The target was glutaredoxin.

Target sequence: MDTQQRIKQIVDENQVVLFMKGNAQFPMCGFSGRAVQVLKACGVDQFKTVNVLEDDEIRQGIKEFSNWPTIPQLYVKGEFVGGSDIMMEMYQSGELQQLFAAA

Starting minibinder sequence: SMEEAIKRLIELLEEIREELGKDPEDREDFERLIERFREALENPEEREEKLREIFKDQGWFVEIEIEAKEGNEEELLGKLLERAEEYLKEILR

Folding the sequences together gives this model.
Amino acid sequence: MDTQQRIKQIVDENQVVLFMKGNAQFPMCGFSGRAVQVLKACGVDQFKTVNVLEDDEIRQGIKEFSNWPTIPQLYVKGEFVGGSDIMMEMYQSGELQQLFAAA
Amino acid sequence: SMEEAIKRLIELLEEIREELGKDPEDREDFERLIERFREALENPEEREEKLREIFKDQGWFVEIEIEAKEGNEEELLGKLLERAEEYLKEILR
């Protein structure tokens, strides 16, 4: 299975997916740590994490998949939402909370 | 002690670096983080402040609207050690 197909399977099979450096309990990058905290602040305690430090093909492939150059990347119901900065902006505006409430 | 906890955390981070820091950019990030913990180890009078800055920058215990508070750094180091040990076991599996 090629990398783009692997990524599509991951984001289609899970309601909330965060591609990040590290995992939810031990983020290895401040941007990834902030993304985890934003999700928890929205009441999302259960989400799939994919640690890109363990798989360089996924790390590079996810940038192509979303056409977004950085990590972390949030996917909800198979759709790319954004990275750490976008998640924070949406949290501060209330849009991210609304996204999860509509689900 | 706080000193012993920092030394152990540095050891764990070095092991994690060897497993996950093969990309030069990632390796540089690991080395920078380790150096910040070494600076905290080497500067007792500034240790707690340096640890708070590391925790804040990494987002480990910073909730949106809740931050690591002054005086609980030793407790947070203990939690980080547990998390780092569990993480290392997972990546070595």
């Amino acid at each position: 299975m090629d990398t783009q197909q692997r990524i599509k399977q991951i984001v289609d099979e899970n309601q909330v997916v965060l591609f990040m450096k590290g995992n939810a309990q031990f983020p290895m990058c401040g941007f990834s740590g902030r993304a985890v905290q934003v999700l928890k602040a929205c009441g999302v305690d259960q989400f799939k994490t994919v640690n890109v430090l363990e798989d360089d093909e996924i790390r590079q492939g996810i940038k192509e998949f979303s056409n977004w150059p950085t990590i972390p990347q949030l996917y909800v119901k198979g759709e790319f939402v954004g990275g750490s900065d976008i998640m924070m902006e949406m949290y501060q505006s209330g849009e991210l909370q609304q996204l999860f409430a509509a689900a | 002690s706080m000193e012993e906890a920092i030394k152990r955390l540095i050891e764990l981070l070095e092991e994690i670096r060897e497993e996950l820091g093969k990309d030069p950019e990632d390796r540089e990030d690991f080395e920078r983080l380790i150096e910040r913990f070494r600076e905290a180890l080497e500067n007792p009078e500034e240790r707690e402040e340096k640890l708070r800055e590391i925790f804040k920058d990494q987002g480990w215990f910073v909730e949106i609207e809740i931050e690591a508070k002054e005086g609980n750094e030793e407790e947070l180091l203990g939690k980080l050690l547990e998390r780092a040990e569990e993480y290392l076991k997972e990546i070595l599996r």

All structures and outcomes here were computed predictions, and none was confirmed by experiment.

## Variant 1: position 64

With isoleucine 64 changed to leucine, predicted binding moved neither up nor down from the starting design. Ile64, in the binder's fourth helix, had rested against the target's Val38, Ala41, Met88 and Tyr91. Leucine made no lasting contact, suggesting that this patch contributed little, although a new contact between binder Phe30 and target Leu53 may have compensated.

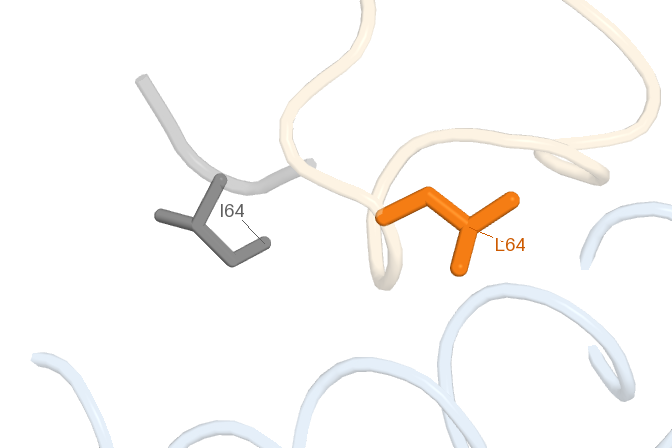
Isoleucine 64 (gray) to leucine (orange), with the old binder laid onto the new pose; target residues, blue in close-ups, were too distant to draw. Dashes in these pictures mark polar contacts in a single prediction; the description keeps to bonds found in a majority of the models.

## Variant 2: position 20

In the predictions, leucine 20 to tyrosine appeared neutral. This first-helix position kept its contact with target Leu53 but lost Glu54. The pose shifted, and binder Asp23 left the like-charged target Asp56 for a salt bridge with target Arg59, while binder Arg83 lost its hydrogen bond to target Gln25. Gains and losses may have cancelled.

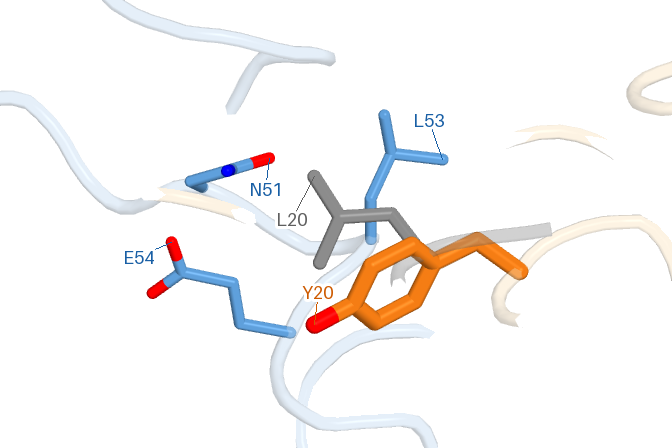
Leucine 20 to tyrosine, beside target Asn51, Leu53 and Glu54.

## Variant 3: positions 48 and 64

Glutamate 48 to glycine with isoleucine 64 to leucine was predicted to preserve affinity. Position 48 had no stable contact before or after, and Leu64 again let go of the target. Binder Val62 picked up target Gln37, while binder Glu90 lost its hydrogen bond to target Asn23.

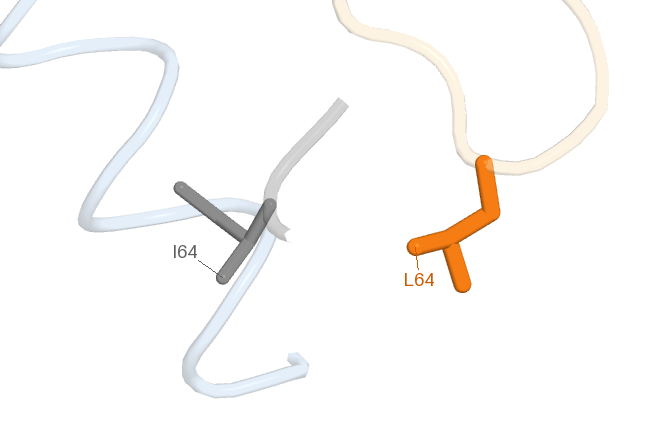
Isoleucine 64 to leucine, with the old binder laid onto the new pose and no target residue near enough to draw.

## Variant 4: position 57

With aspartate 57 changed to proline, binding was expected to be poorer, and the starting design remained the current lead. Asp57 had only grazed target Gly30, and the variant could not be placed reliably. Proline, which lacks a backbone amide hydrogen, may have distorted the third helix just before the binder's interface loop.

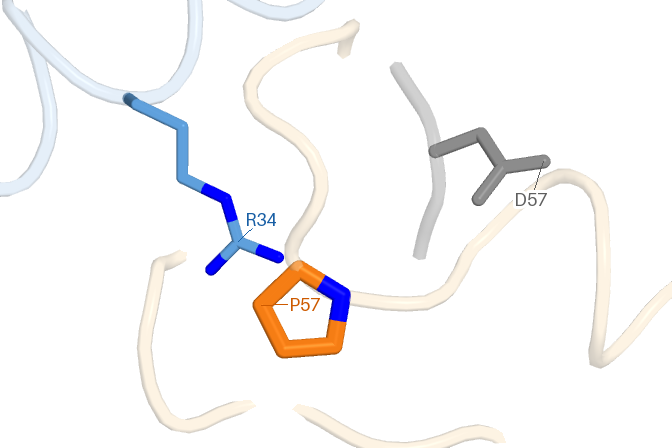
Aspartate 57 to proline, laid onto the earlier pose, near target Arg34.

## Variant 5: position 87

Tyrosine 87 to phenylalanine seemed highly favorable to predicted binding, and this variant became the current lead. Tyr87, in the fifth helix, had lain against target Asn23, Phe26 and Met28 and hydrogen-bonded to Asn51. Phenylalanine gave up that bond, kept the packing and added target Gly22. The hydroxyl may have cost more to bury than its bond repaid, or kept the ring from seating closely.

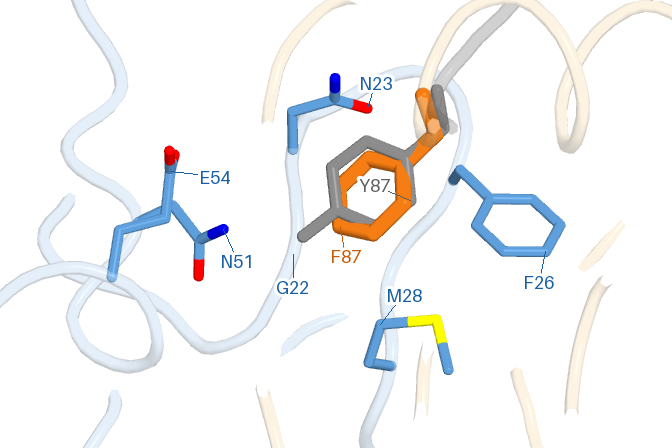
Tyrosine 87 to phenylalanine, among target Gly22, Asn23, Phe26, Met28, Asn51 and Glu54.

## Variant 6: position 59

After glycine 59 was changed to glutamine, modelled binding moved sharply downward from the current lead. The loop glycine's backbone hydrogen bond to target Gln37 gave way to packing against Gly33 and Gln37. The pose shifted, and despite new contacts elsewhere, binder Leu13 lost target Phe26 and binder Leu20 lost target Glu54. The loop probably needed glycine's small size or flexibility.

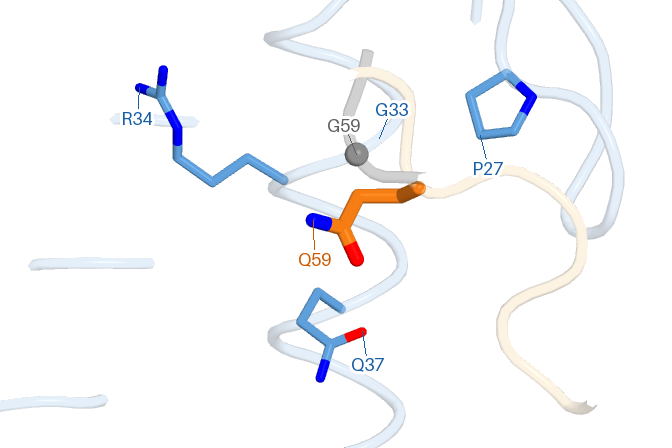
Glycine 59 to glutamine, with target Pro27, Gly33, Arg34 and Gln37.

## Variant 7: position 33

In the predictions, leucine 33 to phenylalanine appeared to compromise binding severely. Leu33, in the second helix, had only brushed target Met28. The variant had no dependable pose, so contacts could not explain the loss, though the rigid ring may have crowded its surroundings.

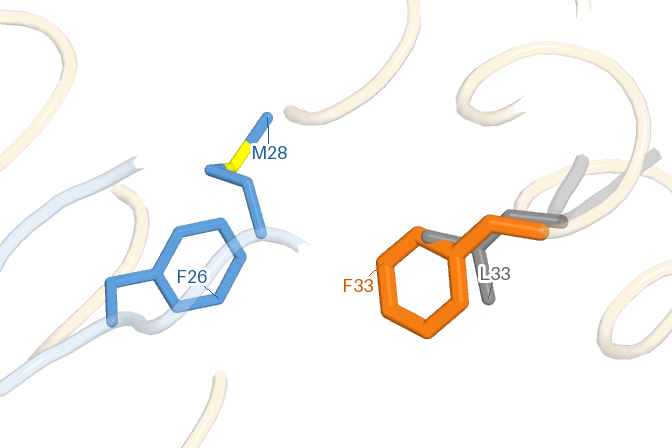
Leucine 33 to phenylalanine, near target Phe26 and Met28.

## Variant 8: positions 60 and 91

Tryptophan 60 to phenylalanine with isoleucine 91 to proline was predicted to reduce affinity greatly. In the binder's loop, Phe60 still covered target Phe26 and Pro27 but lacked tryptophan's hydrogen bond to the Pro27 backbone. Position 91 lost target Glu54, and binder Leu20 and Phe87 also lost contacts, consistent with proline disturbing the end of the fifth helix.

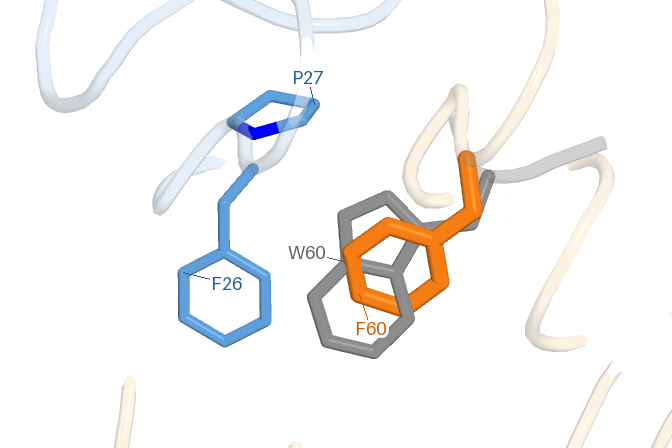
Tryptophan 60 to phenylalanine, against target Phe26 and Pro27.

## Variant 9: positions 26 and 65

With aspartate 26 changed to asparagine and glutamate 65 to tryptophan, binding was expected to be much poorer. Asp26, in the binder's second helix, had formed salt bridges with target Lys21 and Arg59; neutral asparagine kept only a hydrogen bond to Arg59 and the contact with Leu53. Binder Trp65, in the fourth helix, leaned on target Tyr91. Lost charge pairing was a plausible cause, but neither edit was tested alone.

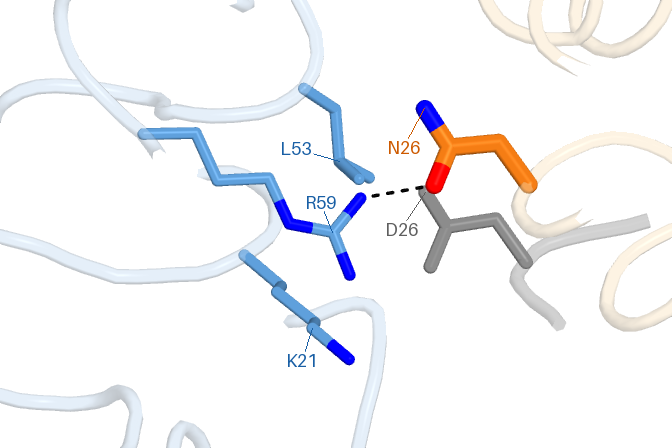
Aspartate 26 to asparagine, with target Lys21, Leu53 and Arg59.

## Variant 10: position 87

Phenylalanine 87 to valine, placed in the current lead, seemed highly unfavorable to predicted binding. The ring had spanned target Gly22, Asn23, Phe26 and Met28, and without it no trustworthy pose emerged. Short, branched valine probably could not fill that space.

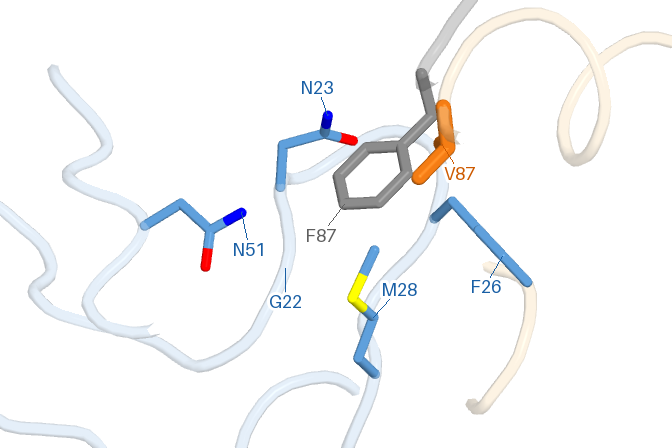
Phenylalanine 87 to valine, with target Gly22, Asn23, Phe26, Met28 and Asn51.

## Variant 11: positions 62 and 65

After valine 62 to leucine and glutamate 65 to alanine, modelled binding moved steeply downward. The loop residue Val62 had made a backbone hydrogen bond to target Gln37, while Glu65 had scarcely reached target Tyr91. The variant's placement was uncertain, leaving both the cause and the responsible edit unknown.

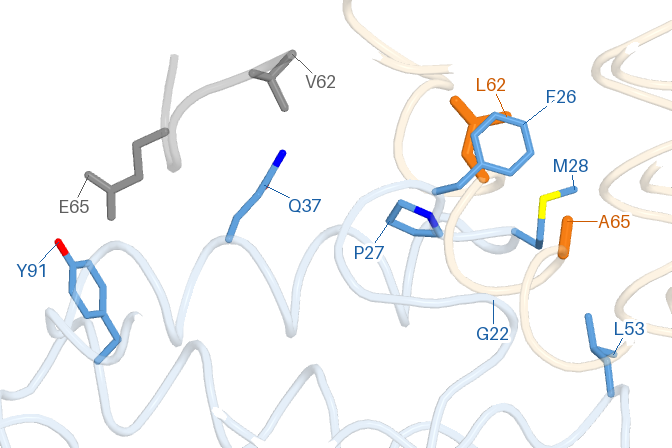
Valine 62 to leucine and glutamate 65 to alanine, laid onto the earlier pose, with target residues including Phe26, Gln37 and Tyr91.

## Variant 12: positions 16 and 33

In the predictions, isoleucine 16 to glycine with leucine 33 to lysine appeared to compromise binding. Binder Lys33 met target Met28 and hydrogen-bonded to its backbone, but position 16 lost its faint contact with target Phe26, and binder Leu13 also left that ring. Glycine may have loosened the first helix, or lysine's charge may have suited this nonpolar patch poorly.

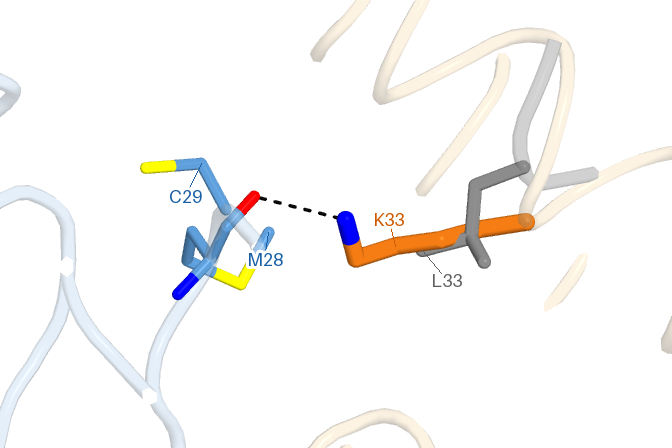
Leucine 33 to lysine, beside target Met28 and Cys29.

## Variant 13: positions 60 and 91

Tryptophan 60 to phenylalanine with isoleucine 91 to valine was predicted to enhance affinity, and both edits joined Phe87 in the current lead. Phe60 stayed on target Phe26 and Pro27 without tryptophan's hydrogen bond, while binder Gln58 bonded to the backbone of target Pro27 and Met28 and touched Cys29. Val91 only skimmed target Glu54, and binder Ile64 left target Val38, Met88 and Tyr91.

Variant 8 differed from this one only at position 91, which implicated proline in that earlier loss. The gain here could not be assigned to either edit alone.

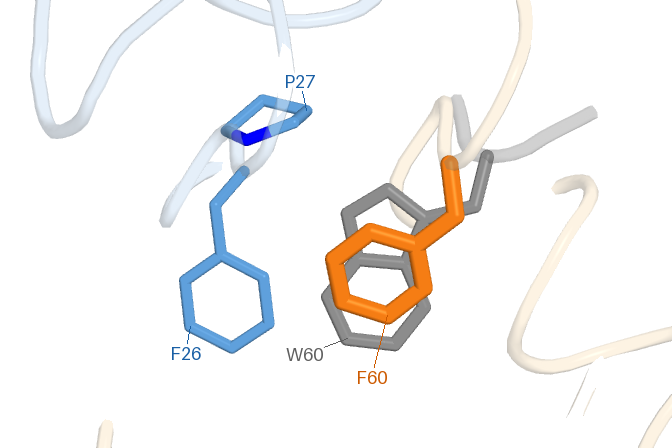
Tryptophan 60 to phenylalanine, with target Phe26 and Pro27.

## Variant 14: position 62

With valine 62 changed to serine, binding was expected to be better, and the edit was carried forward. In the current lead, Val62 had simply rested against target Gln37; serine restored the backbone hydrogen bond seen earlier. A smaller, polar side chain may have let the loop settle into a better bonding geometry.

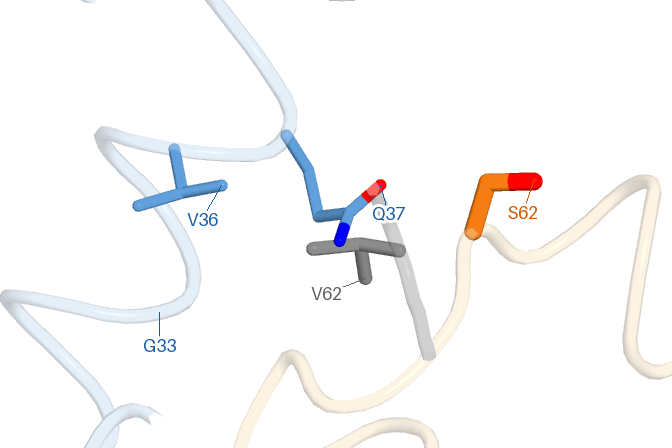
Valine 62 to serine, near target Gly33, Val36 and Gln37.

## Variant 15: position 60

Phenylalanine 60 to tryptophan seemed inconsequential for predicted binding, so the current lead kept Phe60. Tryptophan regained its hydrogen bond to the target's Pro27 backbone, while binder Gln58 lost its contacts with target Pro27, Met28 and Cys29. These looked like alternative ways to satisfy the same stretch of backbone, and cautioned against crediting Phe60 alone for variant 13.

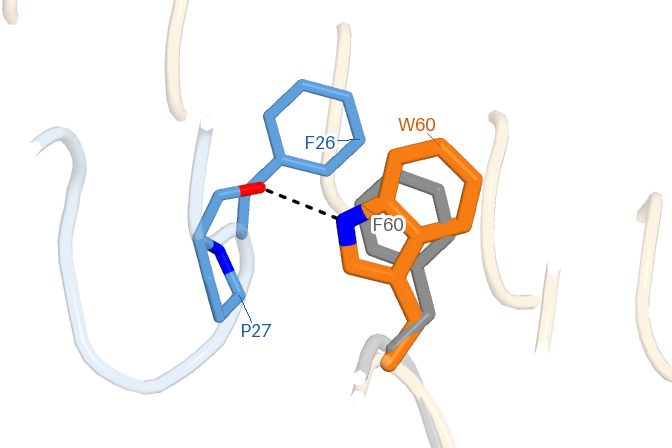
Phenylalanine 60 to tryptophan, against target Phe26 and Pro27.

## Variant 16: positions 60 and 80

After phenylalanine 60 to leucine and leucine 80 to alanine, modelled binding moved far downward. Binder Phe60 and the fifth-helix Leu80 had both pressed against target Phe26, and the variant found no reliable pose. Shrinking them together probably opened the pocket around that ring, though their separate effects were unknown.

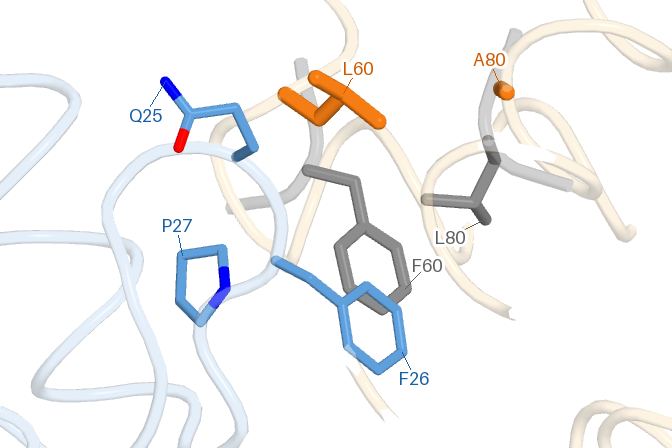
Phenylalanine 60 to leucine and leucine 80 to alanine, with target Gln25, Phe26 and Pro27.

## The resulting design

The best design carried tyrosine 87 to phenylalanine, tryptophan 60 to phenylalanine, isoleucine 91 to valine and valine 62 to serine. It was predicted to bind far better than the start, with a confidently modelled interface.

Final sequence: SMEEAIKRLIELLEEIREELGKDPEDREDFERLIERFREALENPEEREEKLREIFKDQGFFSEIEIEAKEGNEEELLGKLLERAEEFLKEVLR

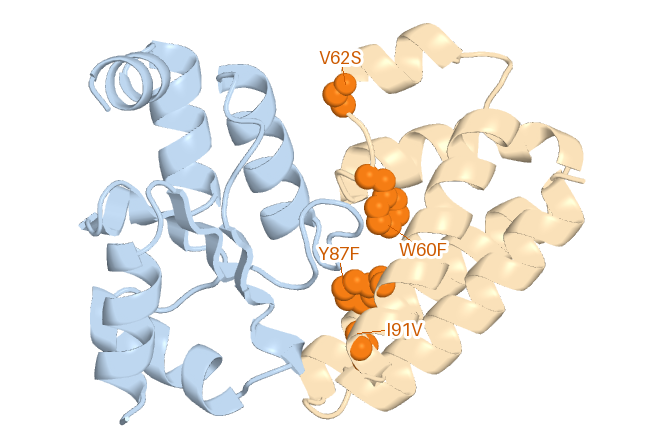
The final complex, with the target pale blue, the binder pale orange and the side chains that differ from the start as orange spheres.

## What the target wanted

The predictions favored a nonpolar pocket around the target's Phe26, Pro27 and Met28, built from binder Leu13, Phe30, Phe60, Leu80, Ala84 and Phe87. Position 87 did best with phenylalanine, while position 60 accepted phenylalanine or tryptophan.

Around that pocket, the favored binder set an acidic Asp26 against target Lys21 and Arg59, and leucine or tyrosine at position 20 against target Leu53. Small loop residues, Gly59 and Ser62, made backbone hydrogen bonds to target Gln37, and the binder's polar Gln58, Arg83 and Glu90 bonded along the target's loop from Asn23 to Met28. The contacts of binder Ile64 appeared dispensable.

On the binder, the predictions disfavored proline at 57 or 91, glutamine at 59, phenylalanine at 33 and valine at 87. With less certainty, because the edits came in pairs, they also argued against neutralizing Asp26, enlarging position 62, placing lysine at 33 or trimming the side chains around target Phe26.